The target was a DUF4253 domain-containing protein from Actinomycetaceae.

Target sequence: MVSLKGDTMTPSVTTPLRPPLYSTYGWTERLGILDLLTPFFLSCPDSSDFVRFEGLGATEAEALLEIMPADALLDQQNNGPYLCELLRLAVERPGVTLSGYRIAPPRWDERISVDGVSIPQAPDLPEAIPSDPLVLYKWPKLRALLALNSAIGEPDELLALPLEGGGYGWWIWWD

Starting minibinder sequence: VTKKEVRELMNEAAAEFGGTPEFLAFAREFRYVYIKDKVDNGPNMNWDLQYSMIEAFIARMRQ

A model of the two together, with the target as the first chain:
């Protein structure tokens, strides 16, 4: 006879849940981050556990700096800068926008990551020239001027992209 | 196909077509595919698929 006094079934998991990456499962919704990002998602966040966003600006970046868990603010897209450095950049420089993604619960790796930044041309920055064969030589000065101190090595994309008002700005992206 | 080969081909596409609306649209789609593959599959990313996407874009633009 199989013992019926044994352990009861765990509700939805037969093994321990994998520890969440930064905070308890659902933190991106519970802390209001999902609502904050909603206008910037490129597709419905209910449609996938991975949805990208673009165009995140100063107002939302400032809010994220205030509400995100401390460990989540140190999120890095591989060799890219800490999330908090990119958020601060968006707060401090007019017209800077951020691109990234959300990984949704119930994935254990629920997170907000920023992998790309769009930076309008400014007098204090090297000129963003389309199809510049020497573009990577401009990276050390850009990195310093933008205070992206936690970035390691060169970005995976460093491009001059057209701006809606004319001219070109910088696009920087890490894989 | 290797990561280096994928990145080099993307840089080639950017050098030739960067700034065009077609490249901007392609790059957005490519980043979605690229990052999702990395998030889901990590070291088992499908470099052949990534490379073929860029090849198809370049071929389309050179017609």
């Amino acid at each position: 006879m199989v013992s019926l006094k044994g352990d009861t079934m765990t509700p939805s998991v037969t093994t321990p849940l994998r520890p969440p990456l930064y905070s308890t499962y659902g933190w991106t919704e519970r802390l209001g981050i999902l609502d904050l990002l909603t206008p910037f998602f490129l597709s419905c966040p209910d449609s996938s556990d991975f949805v990208r966003f673009e165009g995140l600006g100063a107002t939302e970046a400032e809010a994220l700096l205030e509400i995100m868990p401390a460990d989540a603010l140190l999120d890095q897209q591989n060799n890219g800068p800490y999330l908090c450095e990119l958020l601060r950049l968006a707060v401090e420089r007019p017209g800077v926008t951020l691109s990234g993604y959300r990984i949704a619960p119930p994935r254990w790796d629920e997170r907000i990551s920023v992998d790309g930044v769009s930076i309008p041309q400014a007098p204090d920055l090297p000129e963003a020239i389309p199809s510049d064969p020497l573009v990577l030589y401009k990276w050390p000065k850009l990195r310093a001027l933008l205070a992206l101190n936690s970035a390691i090595g060169e970005p995976d994309e460093l491009l001059a992209l057209p701006l809606e008002g004319g001219g070109y700005g910088w696009w920087i992206w890490w894989d | 196909v290797t990561k280096k080969e994928v990145r080099e081909l993307m840089n080639e596409a950017a050098a030739e077509f960067g700034g065009t609306p077609e490249f901007l649209a392609f790059a957005r789609e490519f980043r979605y595919v690229y990052i999702k593959d990395k998030v889901d599959n990590g070291p088992n990313m499908n470099w052949d698929l990534q490379y073929s996407m860029i090849e198809a874009f370049i071929a389309r633009m050179r017609q």

All structures and outcomes described here were computed from models of the binding interface, and none was measured.

## Candidate 1: N11D

The edit N11D, in helix 1, gave a predicted loss and was dropped. Binder Asn11 had only grazed target Asp156, and the aspartate held no lasting contact. Binder Arg31 also ended up near the like-charged target Arg52. A new negative charge beside target Asp156 and Glu157 was probably unwelcome.

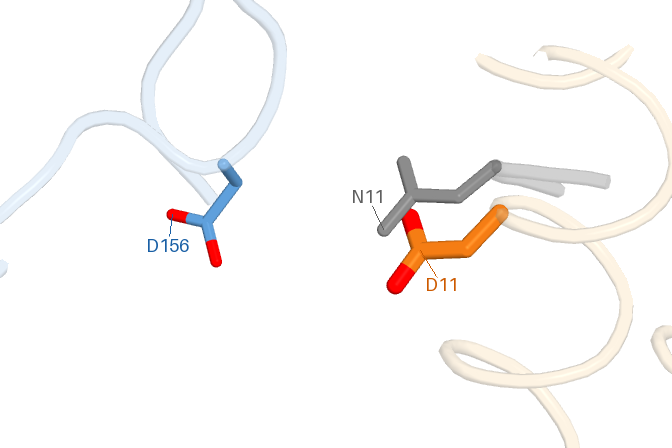
N11D is shown near target Asp156, with the old side chain in gray, the new one in orange and the target in blue. Throughout, dashed lines are the polar contacts of just the one model drawn; only those that persist from model to model count as bonds in the text.

## Candidate 2: R7E, V39L

With R7E in helix 1 and V39L in helix 2, computed binding went down sharply, and the parent sequence stayed. Binder Arg7 had formed a salt bridge with target Glu157 and a hydrogen bond to the Asp156 backbone. Binder Val39 had rested against target Phe50, Tyr101 and Ile103. The candidate could not be placed reliably, so its contacts were unknown. Charge reversal beside acidic residues was a plausible cause, though the larger leucine may have contributed.

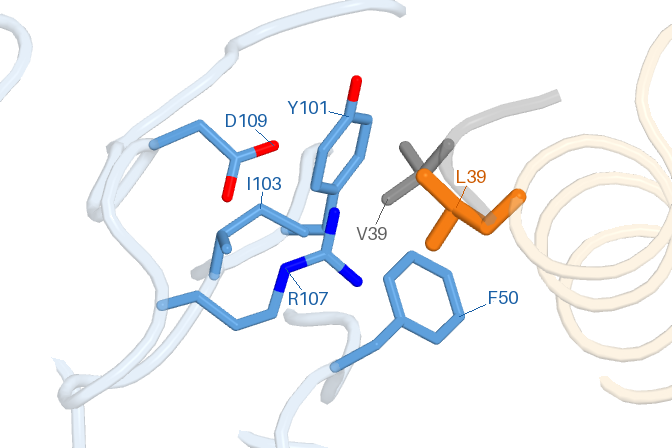
V39L is shown with target Phe50, Tyr101, Ile103, Arg107 and Asp109.

## Candidate 3: K3V, I35M, K38R

K3V in helix 1, combined with I35M and K38R in helix 2, was strongly disfavored by the calculation and was not kept. Binder Lys3 and Lys38 had formed salt bridges with target Asp175, while binder Ile35 lay against target Phe50, Tyr101, Trp173 and Asp175. No dependable binding arrangement emerged. Valine could not supply the charge of Lys3, and methionine may have been too long for its site, but the effects could not be separated.

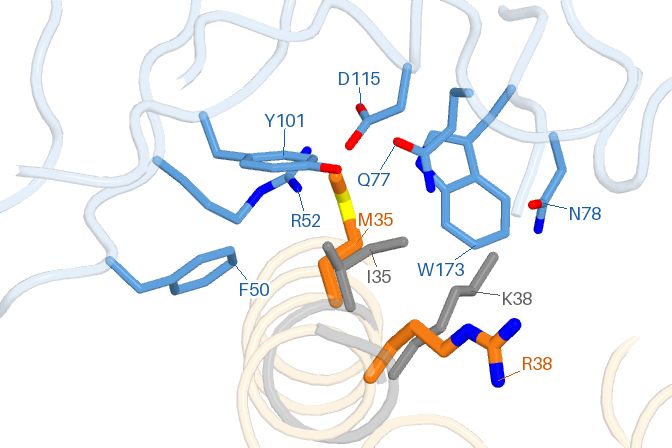
I35M and K38R are overlaid on the pose of the parent sequence, near target Phe50, Arg52, Tyr101 and Trp173.

## Candidate 4: R7N, L24V, V39W

R7N in helix 1, with L24V and V39W in helix 2, produced a large predicted loss, and the edits were discarded. The modelled complex was too uncertain to reveal new contacts. Asparagine removed the charge that had paired with target Glu157, and valine shortened a side chain that had touched target Leu161 and Pro162. Tryptophan may also have crowded the surface at target Phe50, Tyr101 and Ile103.

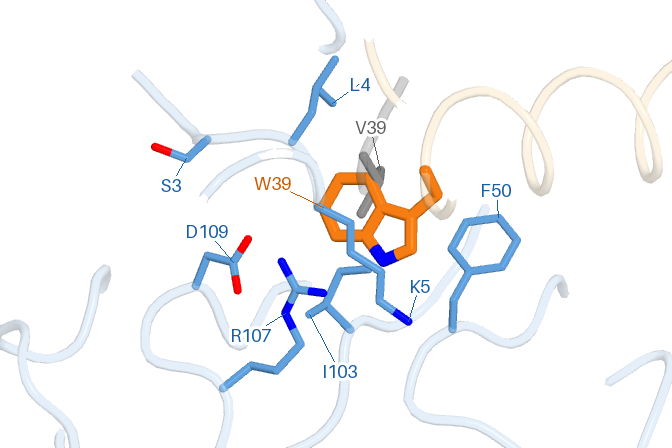
V39W is shown among target residues including Phe50, Ile103, Arg107 and Asp109.

## Candidate 5: R7E, N11H

Pairing R7E with N11H in helix 1 sent computed binding far down, leaving the parent sequence unchanged. Neither new side chain engaged the target consistently. The links from binder Arg7 to target Asp156 and Glu157 disappeared, and binder Arg28 came away from target Leu42. Every candidate lacking Arg7 had fared badly, suggesting that this acidic patch needed its positive charge, although Arg7 was never edited alone.

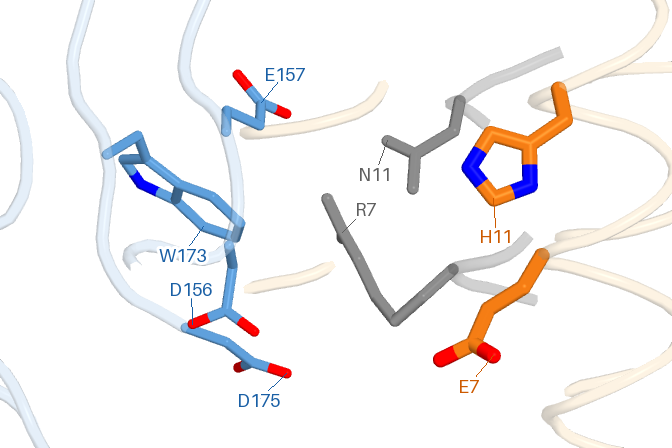
R7E and N11H are shown with target Asp156, Glu157, Trp173 and Asp175.

## Candidate 6: N11H, I35S

N11H in helix 1 and I35S in helix 2 brought a predicted gain, and this candidate became the parent sequence. Binder His11 formed a hydrogen bond to the backbone of target Asp156, a residue the asparagine had only brushed. Binder Ser35 kept contact with target Phe50 and Tyr101, gave up Trp173 and Asp175, and added a hydrogen bond to Arg52. A small polar residue may have suited this partly charged site better than isoleucine.

The gain came even though binder Lys38 lost its hydrogen bond to the target Asp175 backbone and binder Arg31 approached target Arg52. Neither edit could be credited alone.

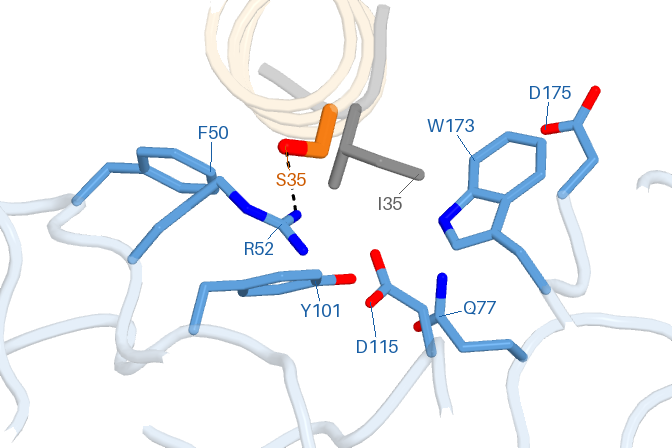
I35S is shown with target Phe50, Arg52, Tyr101, Trp173 and neighboring residues.

## Candidate 7: E8D, K38R, W47Y

The edits E8D, K38R and W47Y, in helices 1, 2 and 3 respectively, were favored by the calculation and carried forward. Binder Arg38 preserved the salt bridge to target Asp175. Binder Tyr47 lightly touched that same aspartate, whereas the tryptophan had made no stable contact, and binder position 8 stayed off the interface.

Elsewhere, binder Lys3 gained a salt bridge to target Asp156, and binder Arg7 and Met10 settled against target Asp156 and Glu157, respectively. The hydrogen bonds from binder His11 to target Asp156 and from the binder Val39 backbone to target Arg107 were lost. A closer fit of helix 1 to the acidic patch may explain the gain, but no single edit was shown to cause it.

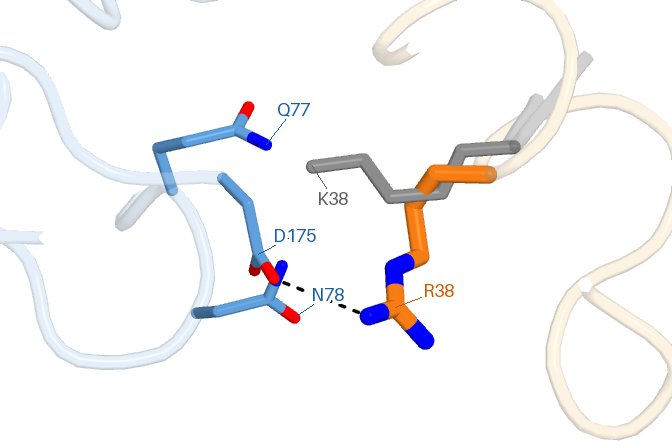
K38R is shown with target Gln77, Asn78 and Asp175.

## Candidate 8: Q50L

With Q50L in helix 3, computed binding went up, and the edit joined the parent sequence. Neither glutamine nor leucine made lasting contact with the target. Hydrogen bonds from binder Tyr32 to the target Phe50 backbone and from binder Tyr34 to target Asp175 disappeared, so the contacts did not explain the gain. Leucine is a good helix former and may have steadied the binder's own fold.

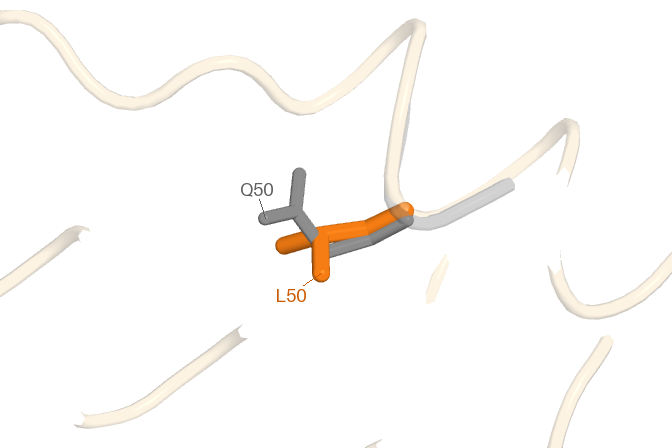
Q50L is shown with no target residue near enough to be drawn.

## Candidate 9: A15R

A15R, in helix 1, left computed binding about the same and was not adopted. Binder Ala15 had used its backbone to form a hydrogen bond with target Ser131. Arginine instead lay along target Ser131, Asp132 and Pro133. The broader contact apparently did little more than replace what was lost.

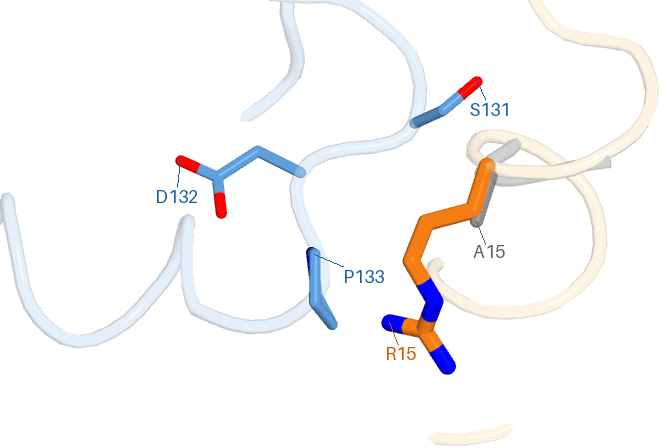
A15R is shown beside target Ser131, Asp132 and Pro133.

## Candidate 10: H11F, Y34R

Together, H11F in helix 1 and Y34R in helix 2 gave a predicted loss, so neither was kept. In the parent sequence, binder His11 by now touched target Leu136, Glu157 and Leu159 and formed a hydrogen bond to the Leu158 backbone. Phenylalanine covered target Val135, Leu136 and Asp156 through Leu158, but its ring could not make that bond.

Binder Arg34 retained the tyrosine's contacts with target Trp173 and Asp175 and added salt bridges to Asp156 and Asp175, while binder Lys3 lost its bridges to those same residues. The arginine may therefore have merely displaced an existing charge partner.

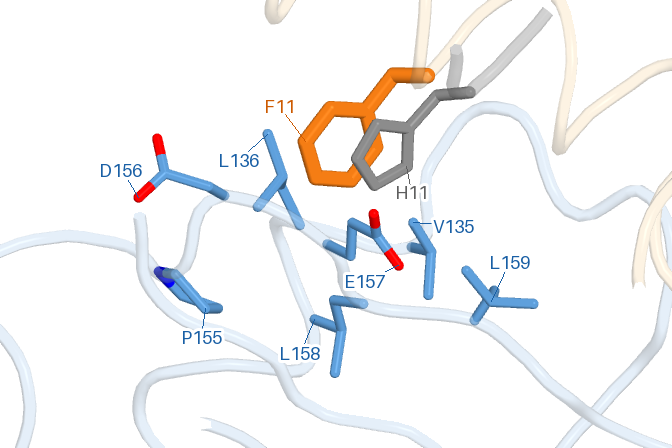
H11F is shown with target Val135, Leu136 and Pro155 through Leu159.

## Candidate 11: E5D, S35A

E5D in helix 1 and S35A in helix 2 were roughly neutral in the calculation, and the parent sequence was retained. Binder position 5 had no stable target contact in either form. Binder Ala35 touched target Phe50, replacing serine's hydrogen bond to target Arg52 and its contact with Tyr101. This suggested that small size mattered more here than the hydroxyl group.

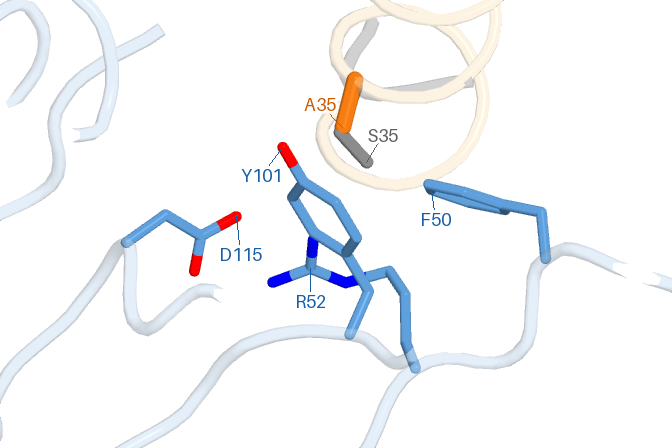
S35A is shown with target Phe50, Arg52, Tyr101 and Asp115.

## Candidate 12: G19L, S35Q

G19L, in the loop after helix 1, and S35Q, in helix 2, led to a large predicted loss and were dropped. Binder Gly19 had skimmed target Pro162 and Tyr168, whereas leucine met target Leu161. Binder Gln35 reached much further than serine, touching target Phe50, Tyr101, Trp173 and Asp175 and forming hydrogen bonds to Gln77, Asp115 and the Trp174 backbone.

However, the salt bridges from binder Lys3 to target Asp156 and from binder Arg7 to target Glu154 were lost, and binder Asp40 came near the like-charged target Asp49. The longer glutamine may have shifted the binder, or the loop may have needed glycine's flexibility.

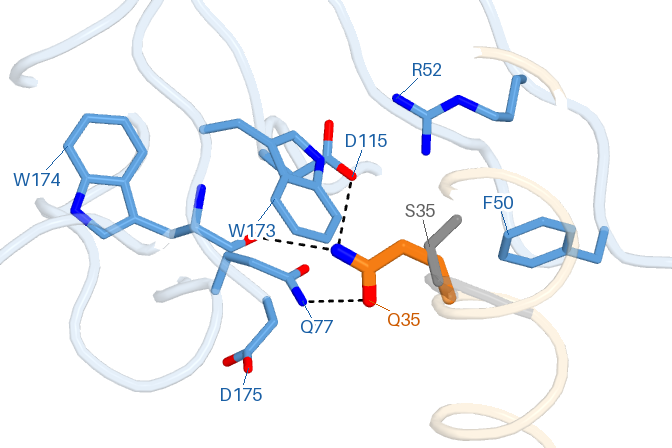
S35Q is shown among target residues including Phe50, Gln77, Asp115, Trp173 and Trp174.

## Candidate 13: Y34F

After Y34F in helix 2, computed binding was essentially unchanged, and the parent sequence kept its tyrosine. Either ring rested against target Trp173 and Asp175. The hydroxyl appeared dispensable, consistent with its hydrogen bond to target Asp175 having already gone.

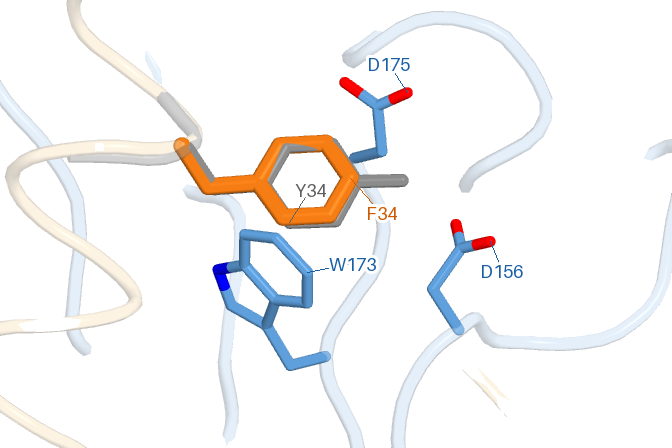
Y34F is shown with target Asp156, Trp173 and Asp175.

## Candidate 14: M10H, R38I, Y47H

M10H, R38I and Y47H, one in each helix, were heavily disfavored by the calculation and set aside. Binder Ile38 still touched target Asp175 but could not form arginine's salt bridge, and binder His47 lost the tyrosine's light contact there. Binder His10 leaned on target Glu157 more than methionine had, while binder His11 lost contact with target Leu136 and Glu157. Putting a hydrophobic group in place of a charge partner for target Asp175 was a likely cost, though it was not tested alone.

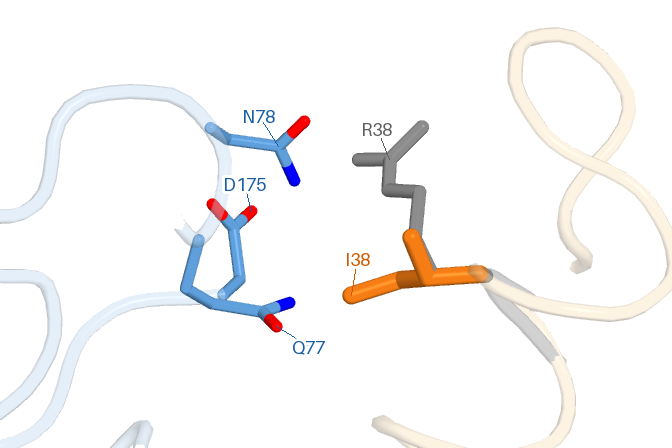
R38I is shown with target Gln77, Asn78 and Asp175.

## Candidate 15: R31L, Y32E

With the neighboring helix 2 edits R31L and Y32E, computed binding went down steeply, and the parent sequence stood. Binder Arg31 had lain against target Trp171 and Trp173 and formed a salt bridge with Glu157, despite the nearby positive charge of target Arg52. Leucine touched target Arg52 and Trp173 but offered no charge. Binder Glu32 stayed against target Arg52 and lost the tyrosine's contact with Phe50. Helix 1 suffered too, as binder Arg7 lost its bridge to target Glu154. Either edit could have contributed.

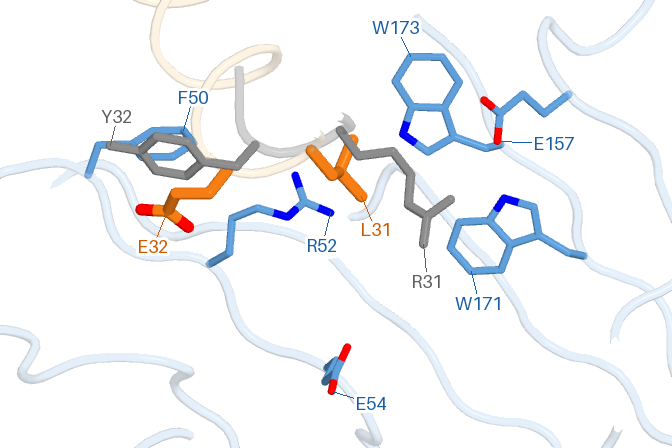
R31L and Y32E are shown with target Phe50, Arg52, Glu54, Glu157, Trp171 and Trp173.

## Candidate 16: A15P

A15P in helix 1 made no appreciable difference to computed binding and was not carried forward. Proline rested against target Ser131 without alanine's backbone hydrogen bond. As with A15R, the result suggested that this bond was easy to replace.

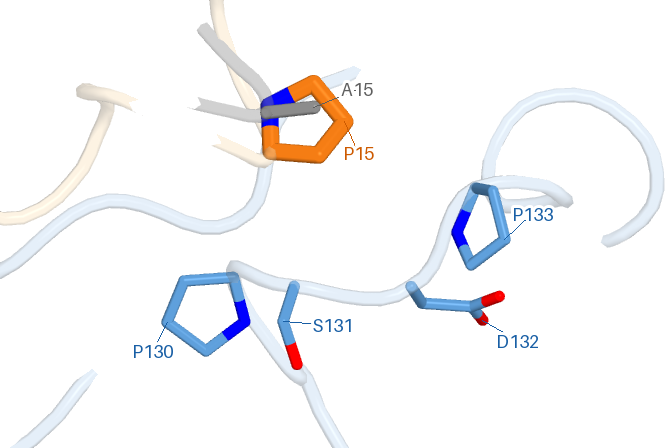
A15P is shown beside target Pro130, Ser131, Asp132 and Pro133.

## Candidate 17: A15Q, R31I

A15Q in helix 1 with R31I in helix 2 resulted in a large predicted loss, and the edits were not kept. Binder Gln15 preserved the backbone hydrogen bond to target Ser131 and added another to the Asp132 backbone. Binder Ile31 still touched target Trp171 and Trp173, but the salt bridge to Glu157 was gone, and binder Arg7 switched its bridge from target Glu154 to Asp156. Since binder position 15 had tolerated other edits and both candidates lacking Arg31 fared badly, the missing arginine was the likelier cause.

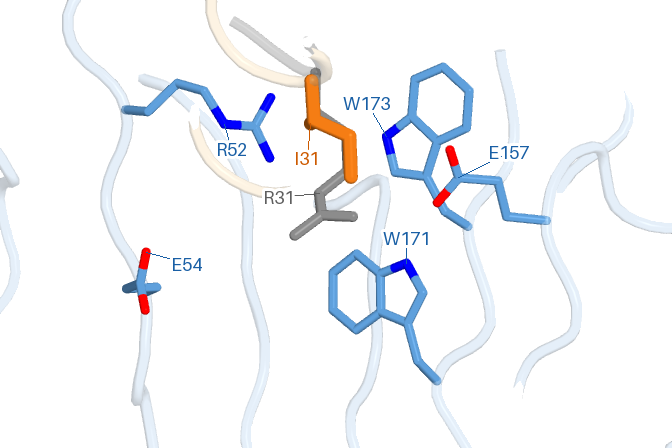
R31I is shown with target Arg52, Glu54, Glu157, Trp171 and Trp173.

## The resulting design

Candidate 8 was the best overall, with a large predicted gain over the start. It carried E8D, N11H, I35S, K38R, W47Y and Q50L.

Final sequence: VTKKEVRDLMHEAAAEFGGTPEFLAFAREFRYVYSKDRVDNGPNMNYDLLYSMIEAFIARMRQ

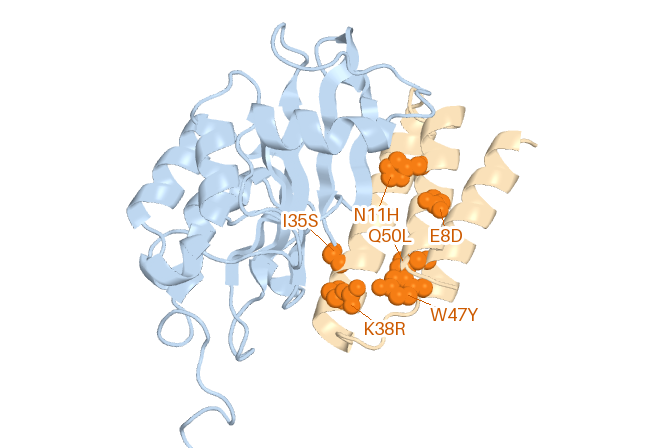
The whole final complex is shown with the target in pale blue, the binder in pale orange and side chains that differ from the start as orange spheres.

## What the predictions favored

The predictions favored positive side chains facing target Glu154, Asp156, Glu157 and Asp175, supplied by binder Lys3, Arg7, Arg31 and Arg38. Arg31 seemed especially well suited, pairing with target Glu157 while lying against Trp171 and Trp173. Binder His11 combined packing with a hydrogen bond to the target backbone. Salt bridges from binder Arg28 to target Glu54 and from binder Asp40 to target Arg107 were also present, though never tested by an edit.

Nonpolar and aromatic side chains carried much of the rest. Binder Ala14, Phe23 and Leu24 covered target Leu159, Leu161 and Pro162, while binder Tyr32 and Val39 met the surface around target Phe50. Binder position 34 accepted tyrosine or phenylalanine against target Trp173, position 35 did best with a small serine or alanine, and position 15 was tolerant. Away from the interface, leucine was favored over glutamine at binder position 50.

The calculation argued against acidic residues at binder positions 7 and 11, removal of the positive charge at 3, 7, 31 or 38, and long or bulky side chains at 35 and 39. Apart from N11D, these cautions were inferred from candidates that carried several edits at once.